Researcher: The target is a bacterial polymerase beta nucleotidyltransferase domain-containing protein.

Target sequence: MDLHPDHLAVVKDILKKRVSFAEVRAFGSRVTGKAQKHSDFDLVVVAEGPLASPLLSLLQGDFEESNLPFRVDVLDWHAISGRFQNLILKKYEVIQKAG

Starting antibody Fv, numbered sequentially along each chain: VH: EVQLVESGGGLVQPGGSLRLSCAASGFTISKYMMNWVRQAPGKGLEWVGEINNKQVGYTTHYAESVKGRFTISRDDSKNSLYLQMNSLKTEDTAVYYCARDNIYETEDGTAYYYLDPWGQGTTVTVSS VL: DIVMTQTPLSLSVTPGQPASISCKSSQSVVTYLGYITFNWVLQKPGQSPQRLIYEASDRSSGVPDRFSGSGSGTDFTLKISRVEAEDVGVYYCMQGKYIATFGQGTKLEIK

The two are predicted to dock like this:
Amino acid sequence: MDLHPDHLAVVKDILKKRVSFAEVRAFGSRVTGKAQKHSDFDLVVVAEGPLASPLLSLLQGDFEESNLPFRVDVLDWHAISGRFQNLILKKYEVIQKAG
Amino acid sequence: EVQLVESGGGLVQPGGSLRLSCAASGFTISKYMMNWVRQAPGKGLEWVGEINNKQVGYTTHYAESVKGRFTISRDDSKNSLYLQMNSLKTEDTAVYYCARDNIYETEDGTAYYYLDPWGQGTTVTVSS
Amino acid sequence: DIVMTQTPLSLSVTPGQPASISCKSSQSVVTYLGYITFNWVLQKPGQSPQRLIYEASDRSSGVPDRFSGSGSGTDFTLKISRVEAEDVGVYYCMQGKYIATFGQGTKLEIK
Repeated sequence: MDLHPDHLAVVKDILKKRVSFAEVRAFGSRVTGKAQKHSDFDLVVVAEGPLASPLLSLLQGDFEESNLPFRVDVLDWHAISGRFQNLILKKYEVIQKAG
Repeated sequence: EVQLVESGGGLVQPGGSLRLSCAASGFTISKYMMNWVRQAPGKGLEWVGEINNKQVGYTTHYAESVKGRFTISRDDSKNSLYLQMNSLKTEDTAVYYCARDNIYETEDGTAYYYLDPWGQGTTVTVSS
Repeated sequence: DIVMTQTPLSLSVTPGQPASISCKSSQSVVTYLGYITFNWVLQKPGQSPQRLIYEASDRSSGVPDRFSGSGSGTDFTLKISRVEAEDVGVYYCMQGKYIATFGQGTKLEIK
């Protein structure tokens, strides 16, 4: 995965605080090897059902308040289309196991 | 021969309910995402919704026009797809097709999304 | 949602003459893994839709080579080099990047 370890540590701390109960998967350019310096970091939260409001918004807000030099885009697995789910399943990395 | 056959269409009053079925033969639906698409009289094609396979958790997604009123389900043991339609409106009048979402992968991992095959359709008329 | 815009919405063609249909998408229909999700679908009179061309340019089995598809991320074209009577019907472009969406359709008729 194409990401500085210090930035990954910030991402993991934010995820543990908000969604420690869920598996989190990274996908997109930082997983496919096509990332540039400012490429988005694309994540999906995989829980047993849809995330309760406003958890996803709070999580996105925490990433916006961070000093990361790139945008973190976070999706809810249960809120994306089936084709997008199937696309993510082709190539992803687990960055947080469900706790 | 690979086939999809819809049934259960008919005439229903606004506010009524109807349940459509789609029976697959010549293949098993268990590994596939399945779709409903509709066509109002004299109009184009409109995607209605989808249901993914067991591995993904049978997740569903719906067009905004039907969300909260329509429910897609499947029974892989009966090789069948279903559409429960509640609170029907005259705008729901259409021919309803089921379609298999087929993903063809090449050796290098390239894949193509297409709806194939399509069923023959079943007609729903919502009229007072 | 990705909007698919077809032009023209109808064609009336003398047999043996070429025809061309354009489809433009509101955003790229190529996934981040490089999958081209653009297709052409034909609905002949009284029939259900059937796939004509997939991956923008690949003909389905049994489709004559007088049909050709071309295009890139947002701009796509279907060409029929010589229209025949059996080609009548409504041609839809579609994409499947996220949810499936369809163009309005182009009705092809014989003069």

Modeller: All structures and binding effects here are computed, not measured.

Researcher: What does heavy-chain Y113→Q, in CDR-H3, do?

Modeller: It is predicted to weaken binding greatly compared with the starting design. The tyrosine rests against target R83, and an aromatic ring offers arginine a broad surface that glutamine lacks. That loss may matter here, but the mutant has no reliable pose to confirm it.

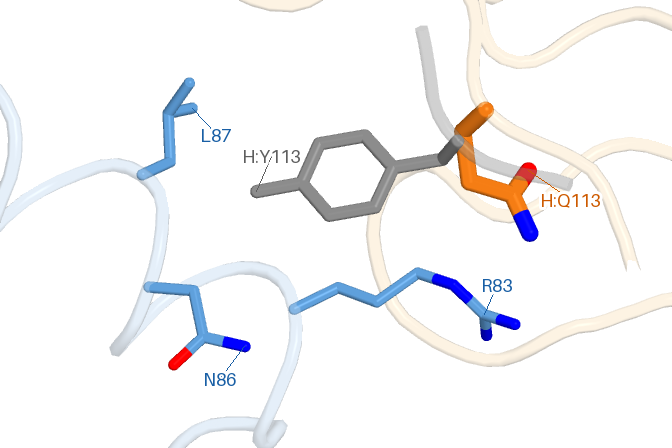
Heavy-chain Y113→Q, with the old side chain gray, the new one orange and target R83, N86 and L87 blue. Here and below, any dashes link polar atoms that lie close in one sampled model; the text follows the consensus of the predictions, so the two can differ.

Researcher: What about heavy-chain N52→R in CDR-H2 + light-chain A100→P in CDR-L3?

Modeller: The pair is predicted to be strongly deleterious. Heavy-chain N52 hydrogen-bonds to target N86 and the backbone of G82, while light-chain A100 only grazes target R83. The new contacts are uncertain. Arginine may be too long for the asparagine's bonds, and proline may distort its loop.

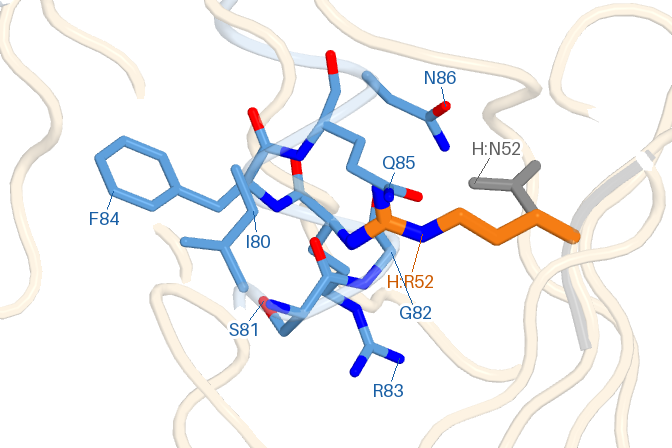
Heavy-chain N52→R beside target residues I80 through N86.

Researcher: And heavy-chain N52→G + T59→N + D101→N + Y113→F, across CDR-H2 and CDR-H3?

Modeller: Binding is predicted to weaken sharply. In the starting design, heavy-chain T59 hydrogen-bonds to target Q85, and heavy-chain D101 forms a salt bridge with target R83. The mutant gives up that negative charge along with the bonding side chain at 52. It cannot be placed reliably, and the four effects cannot be separated.

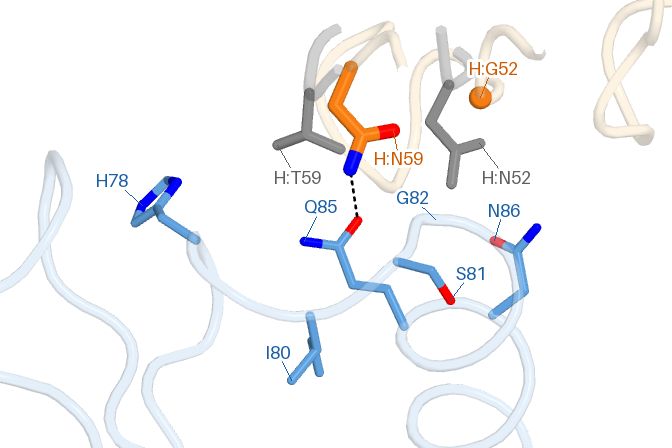
Heavy-chain T59→N + N52→G near target G82, Q85 and N86.

Researcher: How does light-chain L33→F, in CDR-L1, fare?

Modeller: It is predicted to be deleterious, so the starting design stays. The leucine lies against L87 and K90 on a target helix. Phenylalanine is also hydrophobic, but its larger, rigid ring may fit poorly in this setting. Where the ring would sit is unresolved.

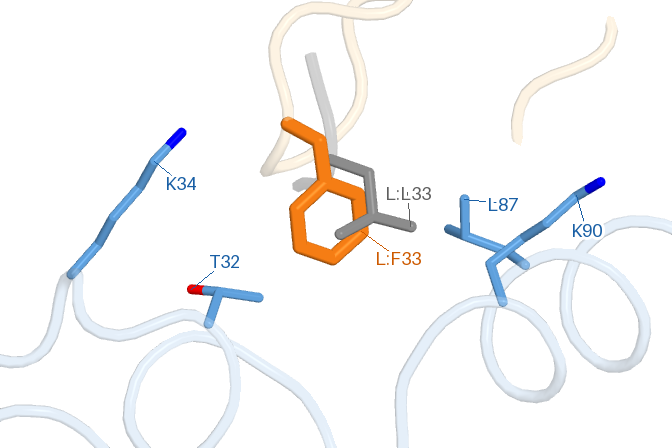
Light-chain L33→F with target T32, K34, L87 and K90.

Researcher: What happens with heavy-chain Q55→E + Y113→Q?

Modeller: This mutant is predicted to be strongly deleterious, as Y113→Q is alone. Heavy-chain Q55, in CDR-H2, has no lasting contact with the target, and a negative charge there brings no evident rescue. No dependable pose emerges, though losing the ring beside target R83 could be explanation enough.

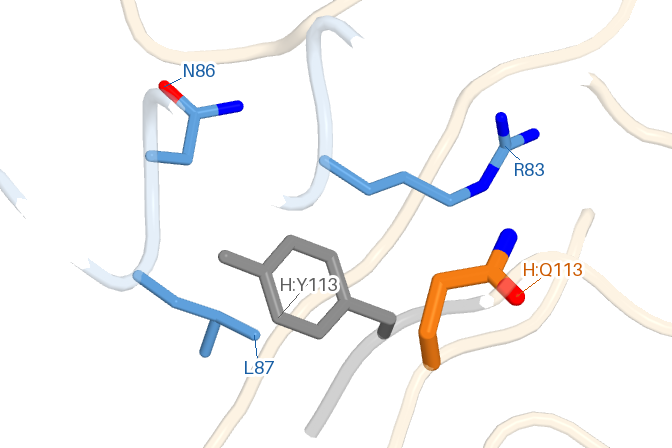
Heavy-chain Y113→Q beside target R83, N86 and L87.

Researcher: And heavy-chain M33→A + Y113→F?

Modeller: Together they are predicted to weaken binding severely. Heavy-chain M33, in CDR-H1, covers target G82 and R83, and alanine removes most of that side chain. Phenylalanine keeps the ring at 113 but drops its hydroxyl. Either could loosen the fit around target R83, although the mutant's arrangement is uncertain.

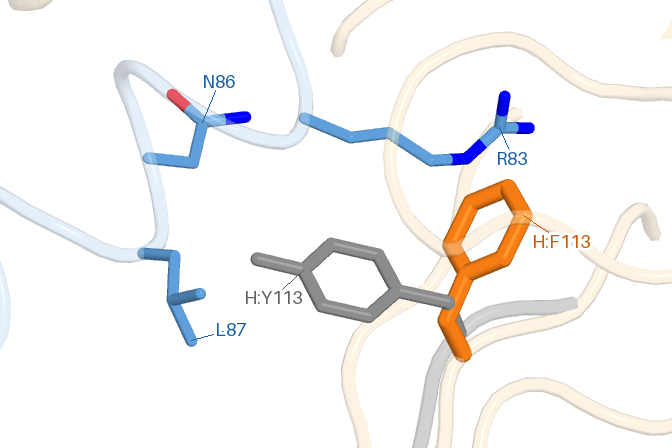
Heavy-chain Y113→F with target R83, N86 and L87.

Researcher: What of heavy-chain E50→D + N52→L with light-chain L33→Y + A100→P?

Modeller: The combination is predicted to be deleterious. Heavy-chain E50 and N52, both in CDR-H2, hydrogen-bond to the backbone of target G82. Aspartate has a shorter reach, and leucine's side chain cannot hydrogen-bond, so that hold may suffer. Without a trustworthy pose, the light-chain mutations remain possible causes too.

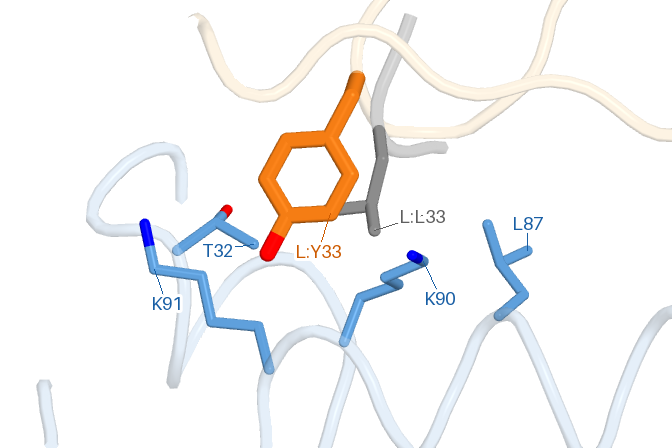
Light-chain L33→Y near target T32, L87, K90 and K91.

Researcher: How about heavy-chain E105→L in CDR-H3 + light-chain Y98→R in CDR-L3?

Modeller: They are predicted to weaken binding greatly. Heavy-chain E105 only brushes target K90, whereas light-chain Y98 leans on target F84 and bonds through its backbone to target S81. The new contacts are unclear, but losing an acid near lysine or putting a charge beside phenylalanine could each be costly.

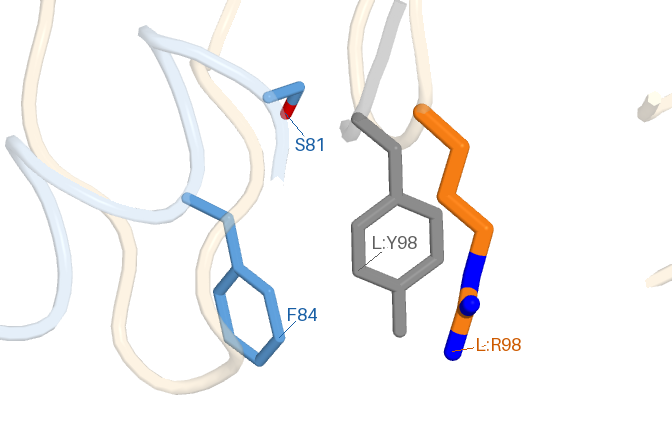
Light-chain Y98→R beside target S81 and F84.

Researcher: What does heavy-chain V56→A in CDR-H2 + light-chain L33→F do?

Modeller: It is predicted to strengthen binding and becomes the best design so far. Valine rested against target W77 and Q85; alanine instead makes a backbone hydrogen bond to W77. Light-chain F33 settles among hydrophobic target residues F27, F84, L87 and I88. Heavy-chain N52, Q55 and I103 gain contacts with target Q85, L89 and K90 respectively, while light-chain Y32 leaves target L87 and light-chain Y98 leaves target F84. Since L33→F alone is predicted to be deleterious, the smaller alanine may permit a shift that accommodates the ring.

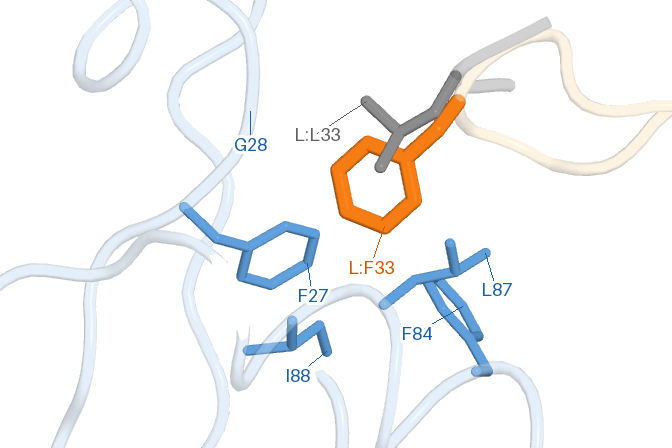
Light-chain L33→F among target F27, G28, F84, L87 and I88.

Researcher: From that design, what about heavy-chain N52→S + E105→D?

Modeller: That pair is predicted to be strongly deleterious. In the best design so far, heavy-chain N52 bonds to target G82, Q85 and N86, and heavy-chain E105 forms a salt bridge with target K90. Both replacements keep similar chemistry but are shorter, so they may fail to reach. No firm pose confirms this.

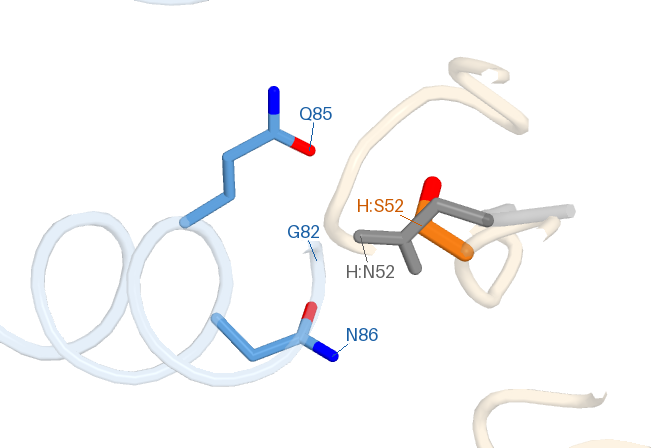
Heavy-chain N52→S with target G82, Q85 and N86.

Researcher: And light-chain Y32→L, in CDR-L1?

Modeller: It is predicted to be neutral and is not kept. The tyrosine contacts target F27, D42 and F84, with a hydrogen bond to D42, while leucine retains only F84. The salt bridge to target K90 also goes. New packing may compensate, as heavy-chain D101 and I103 meet target R83 and L87, and light-chain F33 meets target G28.

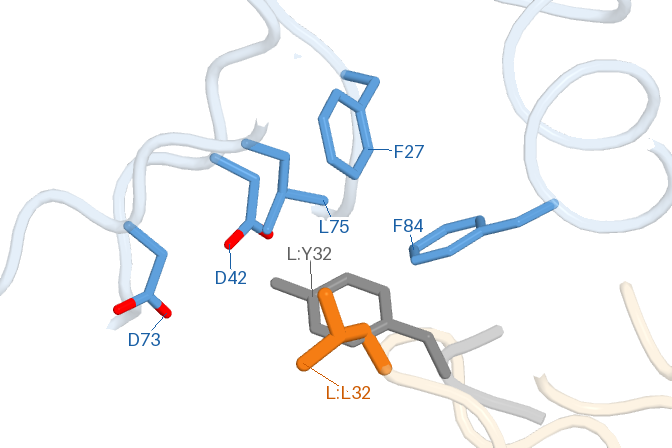
Light-chain Y32→L near target F27, D42 and F84.

Researcher: What comes of heavy-chain Q55→W + light-chain K97→Y, the latter in CDR-L3?

Modeller: Binding is predicted to weaken. Heavy-chain Q55 sits against target L89, which tryptophan hardly reaches, and the backbone hydrogen bond from light-chain 97 to target S81 fades to a glancing touch. Heavy-chain A56 gains target Q85, but light-chain Y32 and F33 lose target D42 and I88 respectively. The bulky rings may nudge the interface out of register.

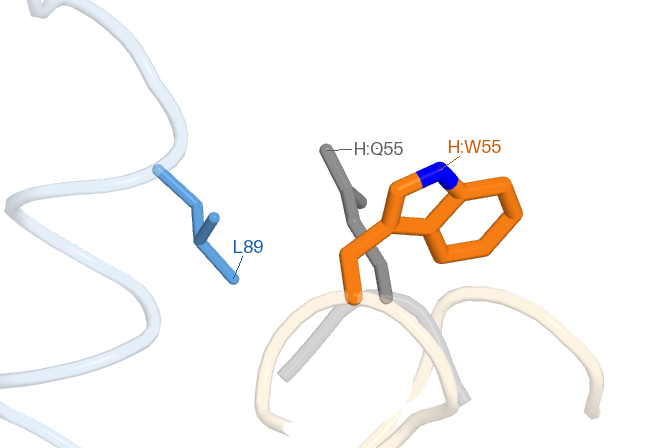
Heavy-chain Q55→W beside target L89.

Researcher: How about heavy-chain G57→L + Y113→Q with light-chain Y32→R + K97→V?

Modeller: The set is predicted to be beneficial, and all four carry forward. Light-chain R32 trades aromatic packing for salt bridges with target D42 and D73. Heavy-chain L57, in CDR-H2, skims target V46, A47, W77 and H78, where glycine had no stable contact. Light-chain V97 keeps the backbone bond to target S81, and heavy-chain Q113 keeps target R83 but loses L87. Elsewhere, heavy-chain N35 bonds to target R83, light-chain T31 and F33 leave target L87, and the bridge to target K90 is lost.

No single mutation can take the credit. Y113→Q, predicted to be so damaging earlier, may be tolerated or simply outweighed here.

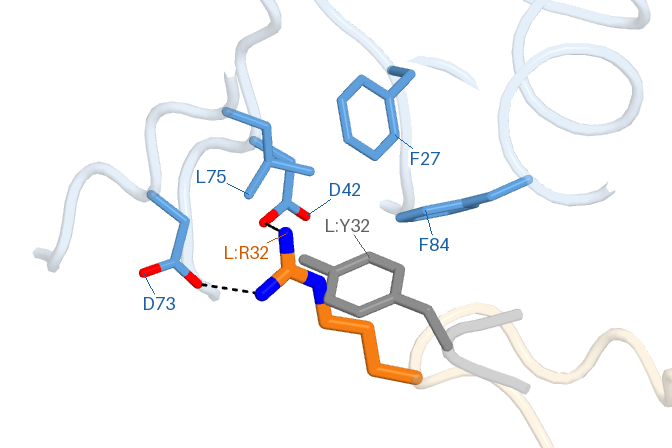
Light-chain Y32→R with target F27, D42, D73 and F84.

Researcher: What does light-chain T37→D, in CDR-L1, do?

Modeller: It is predicted to strengthen binding and joins the best design so far. Threonine scarcely met target L87, whereas aspartate forms a salt bridge with target R83. That arginine gives up its links to heavy-chain N35 and E50, suggesting that the new acid is a better-placed partner. Light-chain R32 also gains target F84, and light-chain F33 regains target L87.

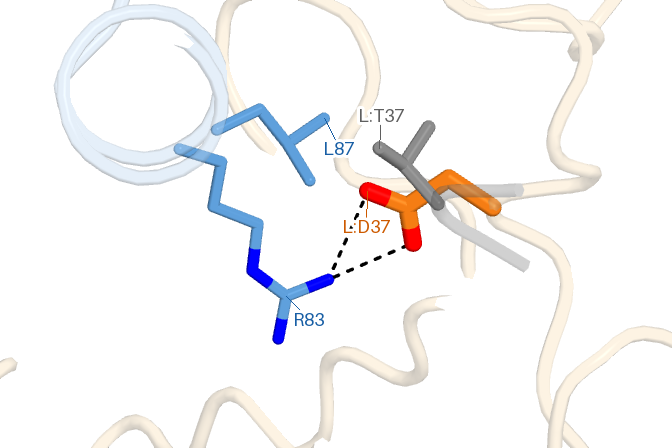
Light-chain T37→D beside target R83 and L87.

Researcher: And light-chain R32→Y + A100→I?

Modeller: This pair is predicted to be beneficial, and both are kept. The restored tyrosine exchanges the salt bridges for packing against target F27, D42 and F84 and a hydrogen bond to D42. Isoleucine lightly touches target R83, which alanine no longer contacted steadily, and heavy-chain framework residue H61 gains a bond to the backbone of target H78. Either mutation could drive the gain, but the salt bridges at 32 appear dispensable.

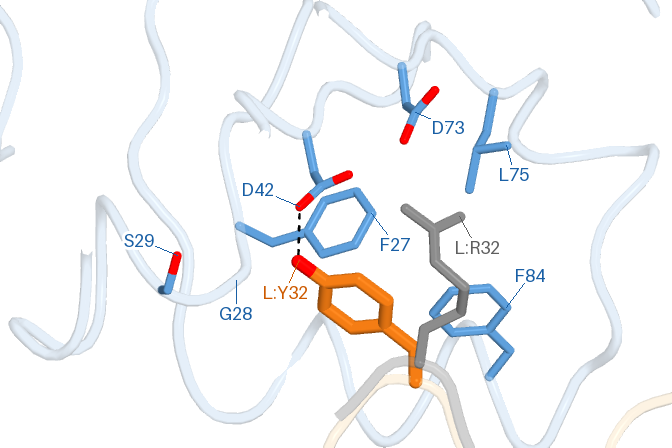
Light-chain R32→Y among target F27, D42, D73 and F84.

Researcher: What about heavy-chain Q113→R + light-chain F33→M?

Modeller: They are predicted to weaken binding sharply. Heavy-chain Q113 now hydrogen-bonds to the backbone of target R83 and lies against R83 and L87, so arginine would bring like charges together. Flexible methionine may also cover target F27, F84, L87 and I88 less well than a ring. Both are inferences, since the mutant's placement is unreliable.

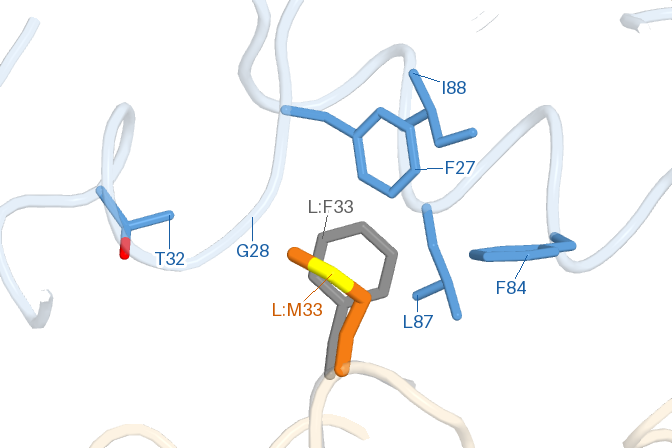
Light-chain F33→M with target F27, F84, L87 and I88.

Researcher: How does heavy-chain N52→F + A56→M fare?

Modeller: It is predicted to be strongly deleterious. Phenylalanine cannot reproduce the asparagine's hydrogen bonds to target G82, Q85 and N86, and methionine adds bulk where the alanine backbone bonds to target W77. Crowding of CDR-H2 is plausible, though there is no convincing pose to show it.

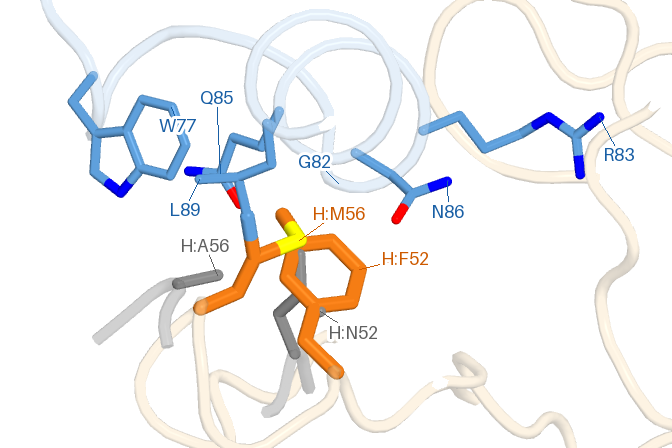
Heavy-chain A56→M + N52→F near target W77, G82, Q85 and N86.

Researcher: And heavy-chain L115→Q in CDR-H3 with light-chain Y32→W + D37→G + Y98→F?

Modeller: Binding is predicted to weaken greatly. Glycine removes light-chain D37's salt bridge to target R83, and tryptophan keeps target F27 but loses D42 and F84. Heavy-chain 115 loses its faint contact with target R83, and packing on target L87 and I88 thins. Light-chain F98 gains backbone bonds to target S81 and R83, and heavy-chain E50 bridges to that arginine again, apparently without making up the difference.

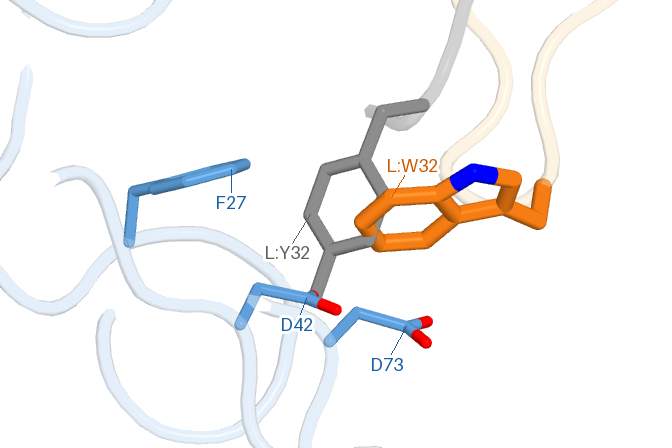
Light-chain Y32→W beside target F27, D42 and D73.

Researcher: Which design is best overall?

Modeller: It carries heavy-chain V56→A + G57→L + Y113→Q and light-chain L33→F + T37→D + K97→V + A100→I. Together these are predicted to strengthen binding greatly over the start, with a confidently modelled interface.

Its sequence is: VH: EVQLVESGGGLVQPGGSLRLSCAASGFTISKYMMNWVRQAPGKGLEWVGEINNKQALYTTHYAESVKGRFTISRDDSKNSLYLQMNSLKTEDTAVYYCARDNIYETEDGTAYQYLDPWGQGTTVTVSS VL: DIVMTQTPLSLSVTPGQPASISCKSSQSVVTYFGYIDFNWVLQKPGQSPQRLIYEASDRSSGVPDRFSGSGSGTDFTLKISRVEAEDVGVYYCMQGVYIITFGQGTKLEIK

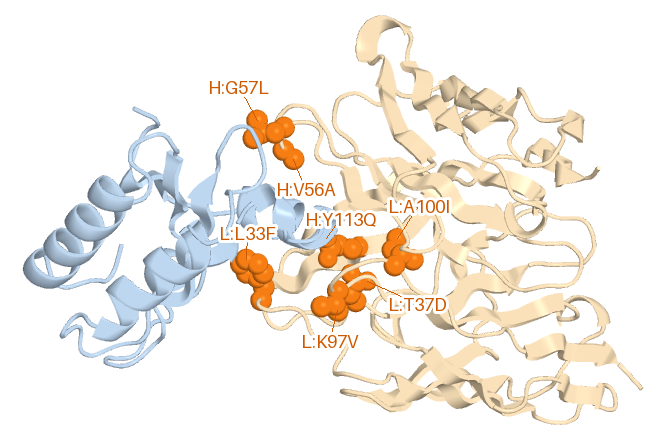
The whole final complex, with the target pale blue, the binder pale orange and side chains that differ from the start as orange spheres.

Researcher: What does this target want from a binder?

Modeller: The predictions favor a grip on the target helix from G82 to K90. Target R83 is central, with acids at heavy-chain 101 and light-chain 37 pairing with its charge while heavy-chain M33 and Q113 pack around it. Heavy-chain E50, N52 and T59 supply hydrogen bonds along target G82, Q85 and N86. The target's hydrophobic patch of F27, F84, L87 and I88 suits phenylalanine at light-chain 33, when paired with a small alanine at heavy-chain 56. Light-chain 32 is more permissive, though tyrosine offers both packing and a bond to target D42.

The predictions argue against removing the acids around target R83, adding positive charge beside it, or enlarging heavy-chain 55 and 56. Every mutant replacing heavy-chain N52 is also predicted to weaken binding. These cautions come from combined mutations, and context matters, since light-chain L33→F and heavy-chain Y113→Q are each predicted to be deleterious alone, yet both belong to the most favored design.